Biochemist: A phenylalanine on a strand of the target faces the binder, with isoleucines nearby. The target is an ACT domain-containing protein from the Parcubacteria group, and the design is a helical minibinder of 93 residues.

The target sequence is MKTINKNISAEKNFPIITVIGEDSKGIVAQISNLLWKKNVNIEEIKQGVIKGRFFMVMAVNLTQANIDFQGLAKELKLLGKKINLDISLYNKEVFTTINNI

The starting binder is SEEEEEELLAEAVIEGLSSLVEAMYEGKEPDFDAVERLLELAKDLGDDFDDAVERILKKRAEKIAKGMSEENRKQLEALVKAFIKFVKEARNQ

Here is the predicted structure of the unmutated complex.
Amino acid sequence: MKTINKNISAEKNFPIITVIGEDSKGIVAQISNLLWKKNVNIEEIKQGVIKGRFFMVMAVNLTQANIDFQGLAKELKLLGKKINLDISLYNKEVFTTINNI
Amino acid sequence: SEEEEEELLAEAVIEGLSSLVEAMYEGKEPDFDAVERLLELAKDLGDDFDDAVERILKKRAEKIAKGMSEENRKQLEALVKAFIKFVKEARNQ
């Protein structure tokens, strides 16, 4: 089994969902419902509002999921179009590299 | 100069967003207020500021994309576009 680490999310290759757009009720609930139906576990959520715009990052665990990365990315994009939000899925490495920007 | 000051503010906004995202996935406290204050400073700067953010962010993204897989390059490009759009829209609030 893996060794205990202070920042477990940083060690595991958990894909990252970003959600950006106009703040409204029910955003988290709709995304969580999609993830639940695909057996995707939510490992961490951070969210805030910046000048009226909702900004959220979720680390998700696909190891038991009914859907692969590309399928989930498509489903999240379709949901984003339905509710007028930018919902995207990224490999964690994209974020660890952008910190060098 | 005024152009140099706009470029420095654009760099600060980009660094603030990068730090925000890092804090959010590393479990640190994200500083949403710091990013909001930077965007408030940019409220009246107009399209030249937006162009500076886009130019700087794309140039930096090209440097870090070297060595990435094609899949990760596409994802980085999408993330950069999302940041550019966010700055433009949030600044105009």

Structural biologist: That residue is Phe55, and the site extends from the target's strands to its helix bearing Phe95 and Ile98. Every structure and outcome here is computed, and none is measured.

Biochemist: What happens with lysine in place of the binder's Glu22, glycine in place of Tyr25 and lysine in place of Ile64?

Structural biologist: The combination is predicted to be neutral, so the starting design remains the current lead. Gly25 gives up the tyrosine's contacts with target Ile16, Lys92, Phe95 and Thr96. Lys64 trades target Ile98 and Ile101 for Asn100, while Lys22 adds a backbone hydrogen bond to target Asn99. Gains may offset losses.

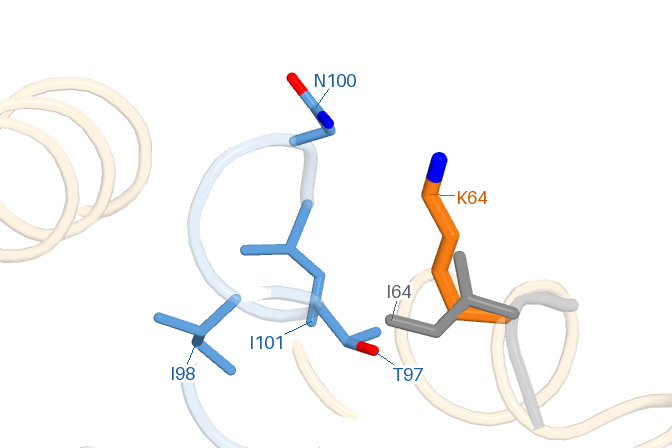
Lysine in place of Ile64 near target Thr97, Ile98, Asn100 and Ile101, with the old side chain gray, the new one orange and the target blue. Each close-up shows one of several predicted models, with close polar atoms joined by dashes; a bond that most other predictions lack is treated as absent in the text.

Biochemist: And aspartate in place of Glu15, valine in place of Leu20 and glycine in place of Tyr25?

Structural biologist: That ranks worse. Val20 falls short of target Phe55, Gly25 loses the ring's packing, and Asp15 only grazes target Ile101. Since Gly25 also appears in the neutral round, I suspect the shortened residue 20.

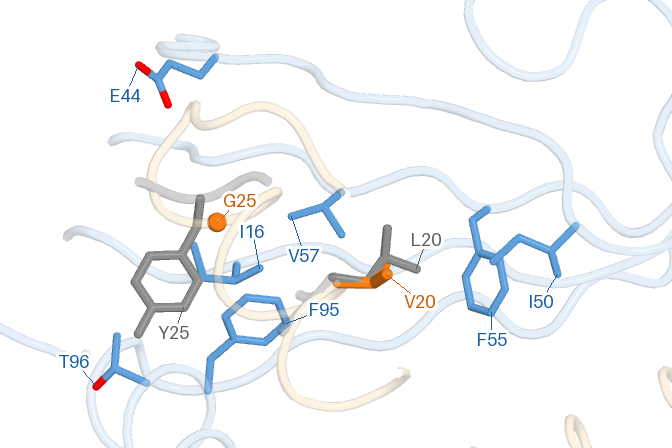
Glycine in place of Tyr25 and valine in place of Leu20, with target Ile16, Phe55 and Phe95.

Biochemist: What about glutamine in place of Leu20, threonine in place of Tyr25 and arginine in place of Glu36?

Structural biologist: Predicted affinity is lower. Polar Gln20 loses target Phe55, Thr25 retains only target Phe95, and Arg36 just brushes target Lys51, where the glutamate rests. Reduced packing is a plausible cause.

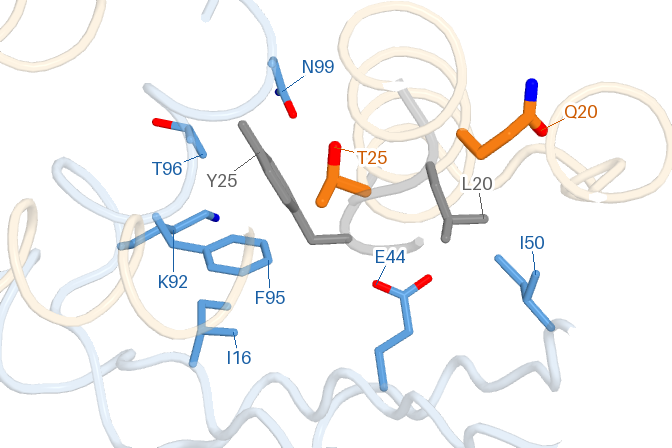
Threonine in place of Tyr25 and glutamine in place of Leu20, with target Ile16, Lys92, Phe95 and Thr96.

Biochemist: Leucine in place of Ser18?

Structural biologist: This is predicted to be beneficial and becomes the current lead. Serine hardly reaches the target helix, whereas leucine lies against its Ile98, probably a better match for that nonpolar surface. Binder Leu17 and Val21 also pick up target Phe55 and Val57, respectively, although binder Leu76 and Leu79 leave Ile98.

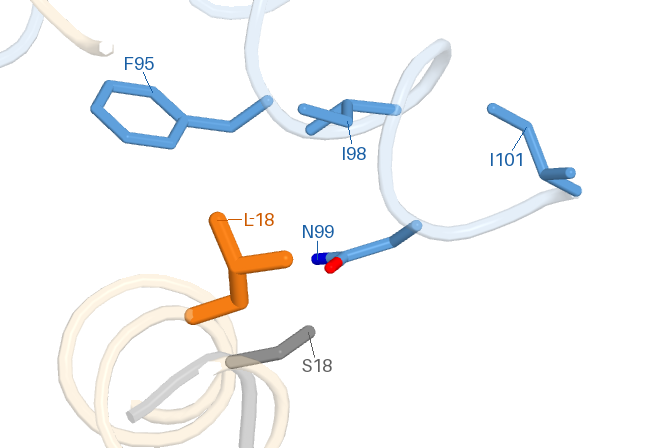
Leucine in place of Ser18, with target Phe95, Ile98, Asn99 and Ile101.

Biochemist: How about aspartate in place of Glu22, leucine in place of Phe32 and valine in place of Ala82?

Structural biologist: The design ranks far worse. Phe32 spans target Gln47, Gly48, Ile50 and Phe55, but leucine keeps only Ile50. Losing that broad ring may outweigh Asp22's hydrogen bond to target Asn99 and Val82's contact with target Ile20.

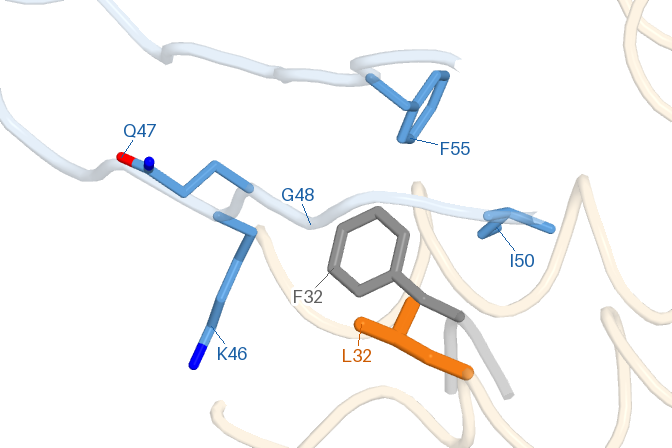
Leucine in place of Phe32, with target Gln47, Gly48, Ile50 and Phe55.

Biochemist: And leucine in place of Ala82, alone?

Structural biologist: It is expected to be a weaker binder. Alanine skims target Ile20 and Asp86, while leucine presses on both, and binder Phe83 loses target Phe55. Nonpolar bulk beside a charged aspartate may be unfavorable.

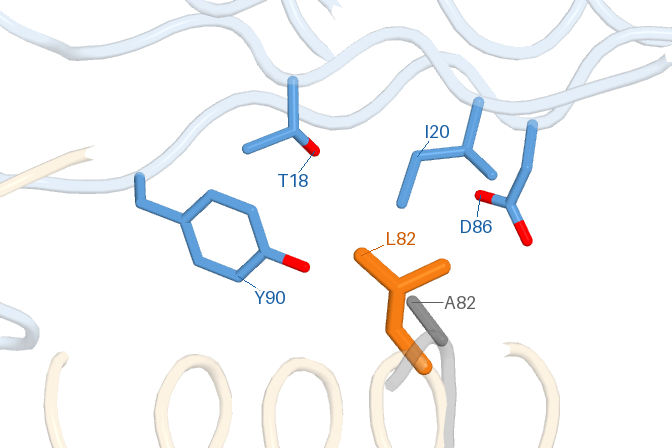
Leucine in place of Ala82, with target Thr18, Ile20, Asp86 and Tyr90.

Biochemist: What of lysine in place of Leu20, alanine in place of Glu22 and arginine in place of Gln93?

Structural biologist: Predicted affinity is much lower. Lys20 loses target Phe55, and Ala22 remains marginal at target Asn99. Arg93 forms a salt bridge with the target's own Glu22 but approaches its positive Arg53. Lost packing and repulsion could both contribute.

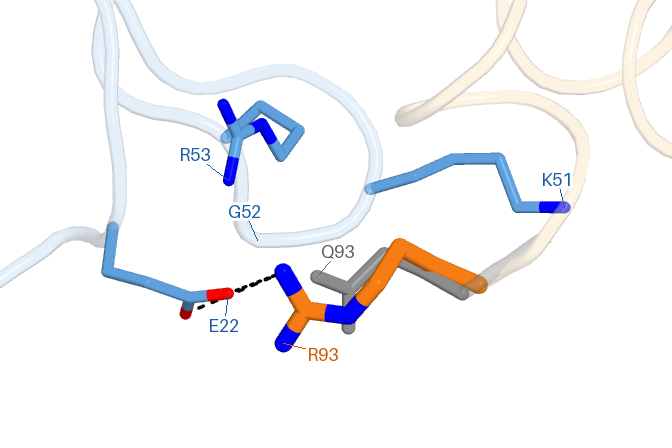
Arginine in place of Gln93, with target Glu22, Lys51, Gly52 and Arg53.

Biochemist: Alanine in place of Val21?

Structural biologist: That is predicted to be strongly deleterious. Valine bridges target Val57 on a strand and Phe95 on the helix, while alanine reaches only Phe95. Removing the branch probably leaves a gap in the hydrophobic interface.

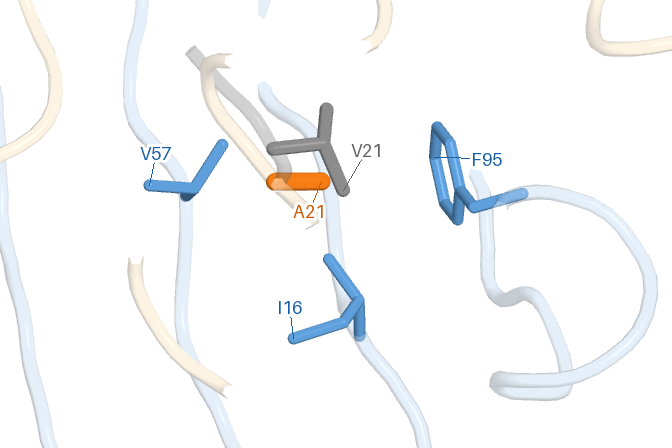
Alanine in place of Val21, with target Ile16, Val57 and Phe95.

Biochemist: Then lysine in place of Leu17, tyrosine in place of Phe32 and lysine in place of Arg60?

Structural biologist: It ranks far lower. In the current lead, Leu17 and Phe32 both meet target Phe55, and Arg60 lies along target Ile98 and Ile101. The variant cannot be placed reliably on the target, so its contacts offer no explanation.

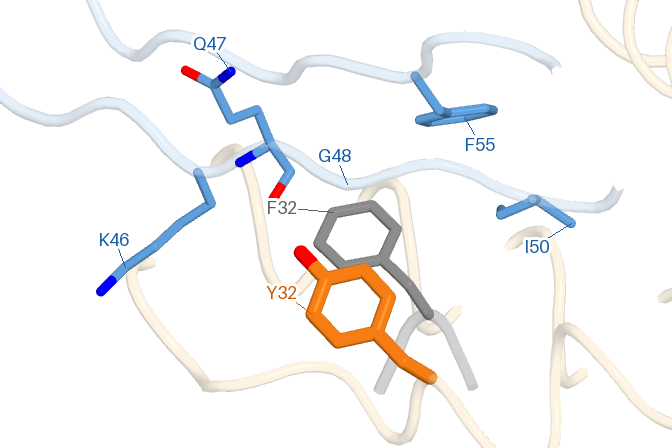
Tyrosine in place of Phe32, with the variant overlaid on the earlier design's pose near target Gln47, Gly48, Ile50 and Phe55.

Biochemist: Methionine in place of Val35?

Structural biologist: Predicted affinity is essentially unchanged, and valine stays. Either side chain contacts target Ile50, so extra length seems to add little.

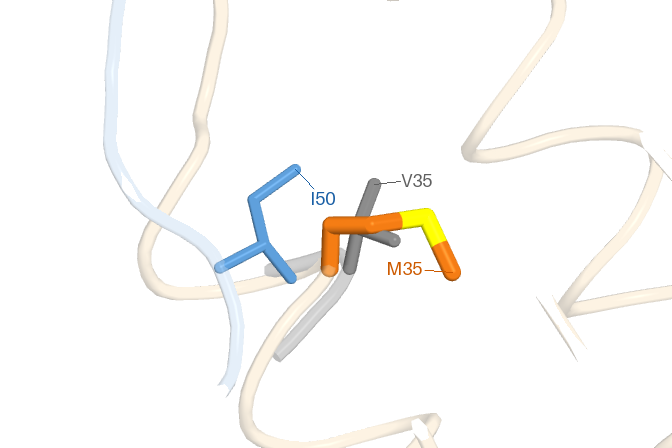
Methionine in place of Val35, with target Ile50.

Biochemist: What comes of lysine in place of Glu22, tyrosine in place of Phe83 and methionine in place of Phe86?

Structural biologist: This is expected to be a stronger binder, and all three changes enter the current lead. Lys22 settles against target Asn99, which the glutamate only grazes. Tyr83 keeps target Phe55 and adds Ile20. Met86 gives up target Phe55 but retains Ile20, Ile50 and Arg53. Flexible methionine may fit well beside the neighboring ring, but this round cannot assign credit.

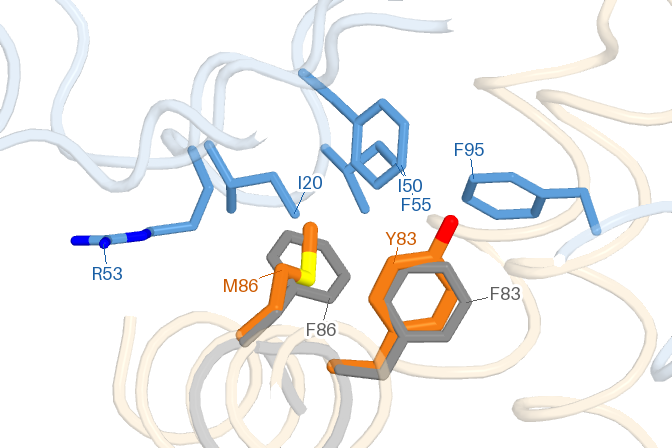
Methionine in place of Phe86 and tyrosine in place of Phe83, with target Ile20, Ile50, Arg53 and Phe55.

Biochemist: Arginine in place of Glu29?

Structural biologist: It ranks about the same and is not kept. The salt bridge with target Lys46 disappears, and arginine finds no lasting partner, suggesting that this ion pair contributes little.

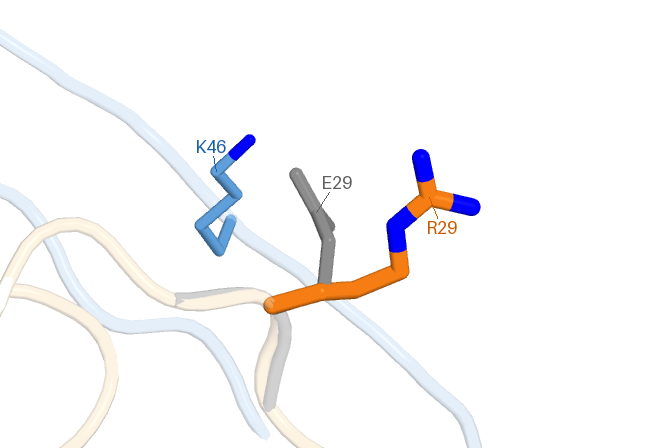
Arginine in place of Glu29, with target Lys46.

Biochemist: Tyrosine in place of Leu79?

Structural biologist: A much weaker binder is expected. Tyrosine keeps target Tyr90 and Phe95 and adds Ile98, but the backbone hydrogen bond to Tyr90 goes, as does binder Tyr25's bond to target Asn99. The larger ring may nudge the partners out of alignment.

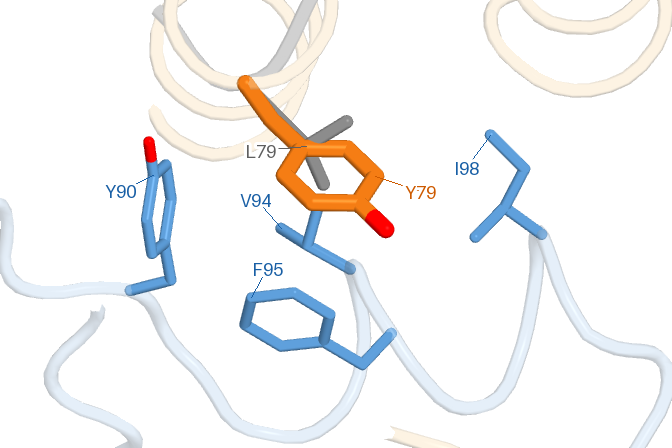
Tyrosine in place of Leu79, with target Tyr90, Val94, Phe95 and Ile98.

Biochemist: And glutamine in place of Leu18?

Structural biologist: The change is predicted to be highly deleterious. Glutamine hydrogen-bonds to the backbone of target Ile98 and touches Asn99, but loses leucine's packing on Ile98. As with serine, a polar side chain seems a poor match, and binder Val21 again lacks its contact with target Val57.

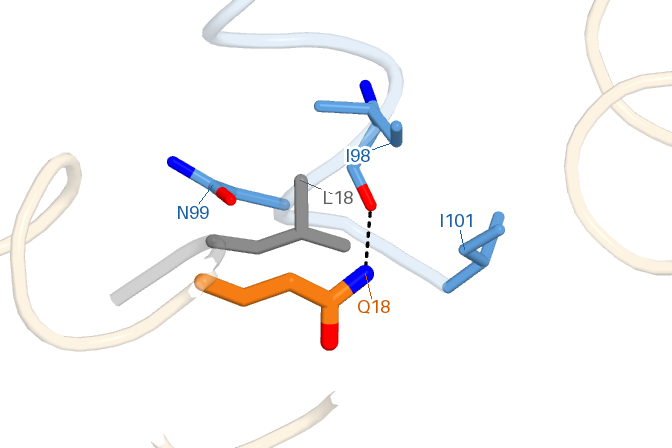
Glutamine in place of Leu18, with target Ile98, Asn99 and Ile101.

Biochemist: What about phenylalanine back in place of Tyr83?

Structural biologist: That is predicted to be neutral, so tyrosine stays. Both rings meet target Ile20 and Phe55. The hydroxyl looks dispensable, which points to binder Lys22, Met86 or both for the earlier gain.

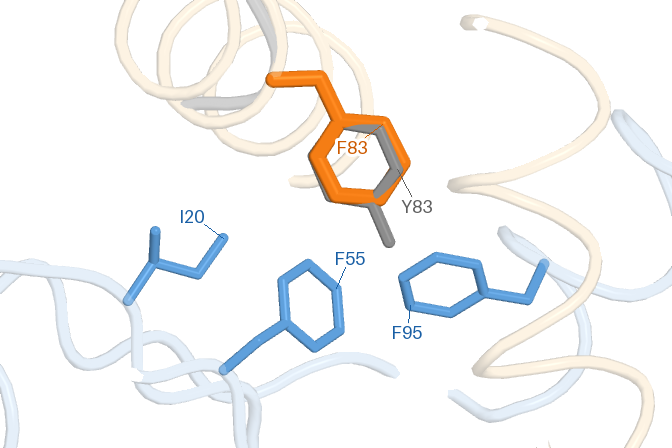
Phenylalanine in place of Tyr83, with target Ile20, Phe55 and Phe95.

Biochemist: Histidine in place of Leu18, phenylalanine in place of Asn72 and glutamine in place of Ala90?

Structural biologist: Together they rank much worse. Phe72 still touches target Val94 but cannot make asparagine's hydrogen bonds to target Asn91 and Glu93. His18 sets a more polar group against target Ile98, and Gln90 stays peripheral. Either of the first two changes could be responsible.

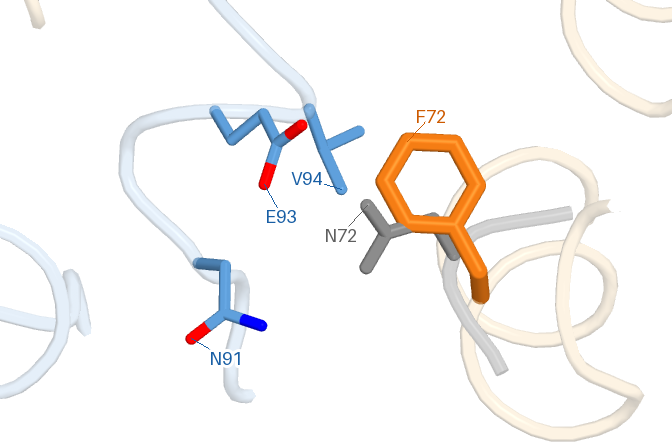
Phenylalanine in place of Asn72, with target Asn91, Glu93 and Val94.

Biochemist: How do tyrosine in place of Gln75, isoleucine in place of Leu79 and glutamate in place of Gln93 fare?

Structural biologist: Predicted affinity is far lower. Tyr75 loses glutamine's hydrogen bond to the backbone of target Asn91, along with its packing on Tyr90 and Val94. Ile79 loses target Phe95 and the bond to Tyr90, and Glu93 leaves target Lys51. Their effects cannot be separated.

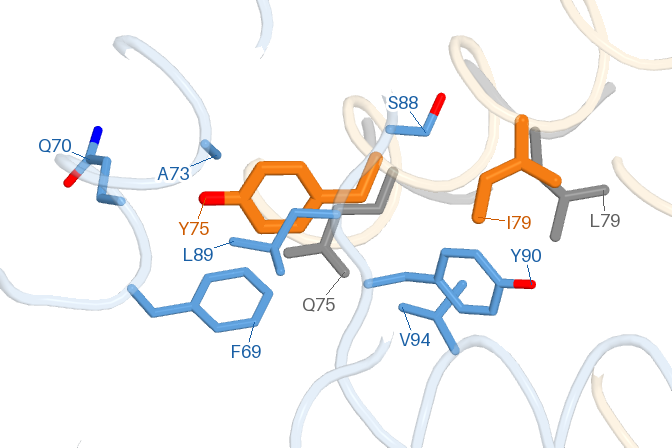
Tyrosine in place of Gln75 and isoleucine in place of Leu79, with target Phe69, Ala73, Tyr90 and Val94.

Biochemist: And valine in place of Leu20, lysine in place of Phe32 and asparagine in place of Ala82?

Structural biologist: This set is predicted to be strongly deleterious. Val20 and Lys32 touch target Ile50, but both positions lose Phe55. New hydrogen bonds, from Lys32 to the backbone of target Val49 and from Asn82 to target Ser88 and Tyr90, apparently do not compensate.

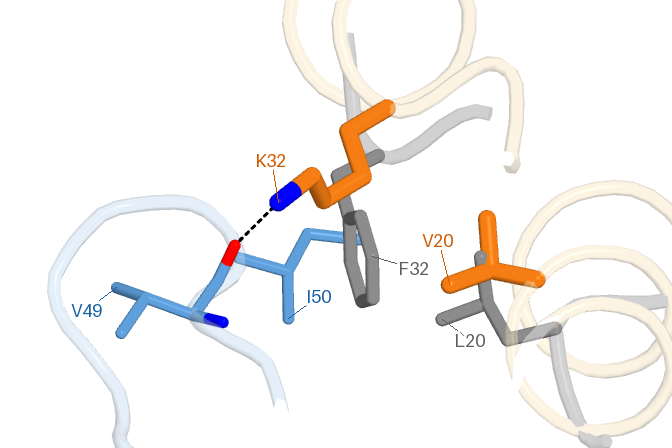
Lysine in place of Phe32 and valine in place of Leu20, with the old binder overlaid on the new pose near target Val49 and Ile50.

Biochemist: Which design is best overall?

Structural biologist: The one carrying Leu18, Lys22, Tyr83 and Met86. It ranks far better than the start, and its interface is confidently predicted.

Its sequence is SEEEEEELLAEAVIEGLLSLVKAMYEGKEPDFDAVERLLELAKDLGDDFDDAVERILKKRAEKIAKGMSEENRKQLEALVKAYIKMVKEARNQ

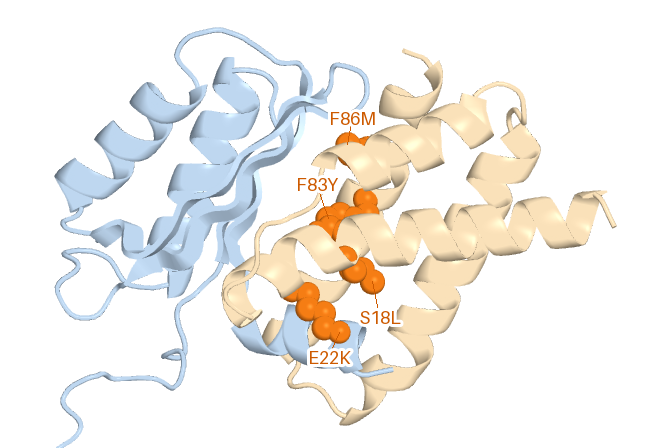
The final complex, with the target pale blue, the binder pale orange and side chains that differ from the start as orange spheres.

Biochemist: So what does this target want from a binder?

Structural biologist: The predictions favor closely fitted nonpolar side chains. Single changes support leucine at binder position 18 against target Ile98, valine at 21 between target Val57 and Phe95, and leucine at 79 against target Tyr90 and Phe95. Either phenylalanine or tyrosine serves at 83, over target Ile20 and Phe55.

Combined changes suggest, less firmly, keeping binder Leu20 and Phe32 on target Phe55, the hydrogen-bonding amides Asn72 and Gln75 beside target Asn91, and the binder's Lys22 with Met86. Binder positions 29 and 35 tolerate the replacements tried. The predictions disfavor a polar residue at 18, a smaller one at 21 and added bulk at 79 or 82, and they argue against trading hydrophobic packing for new hydrogen bonds.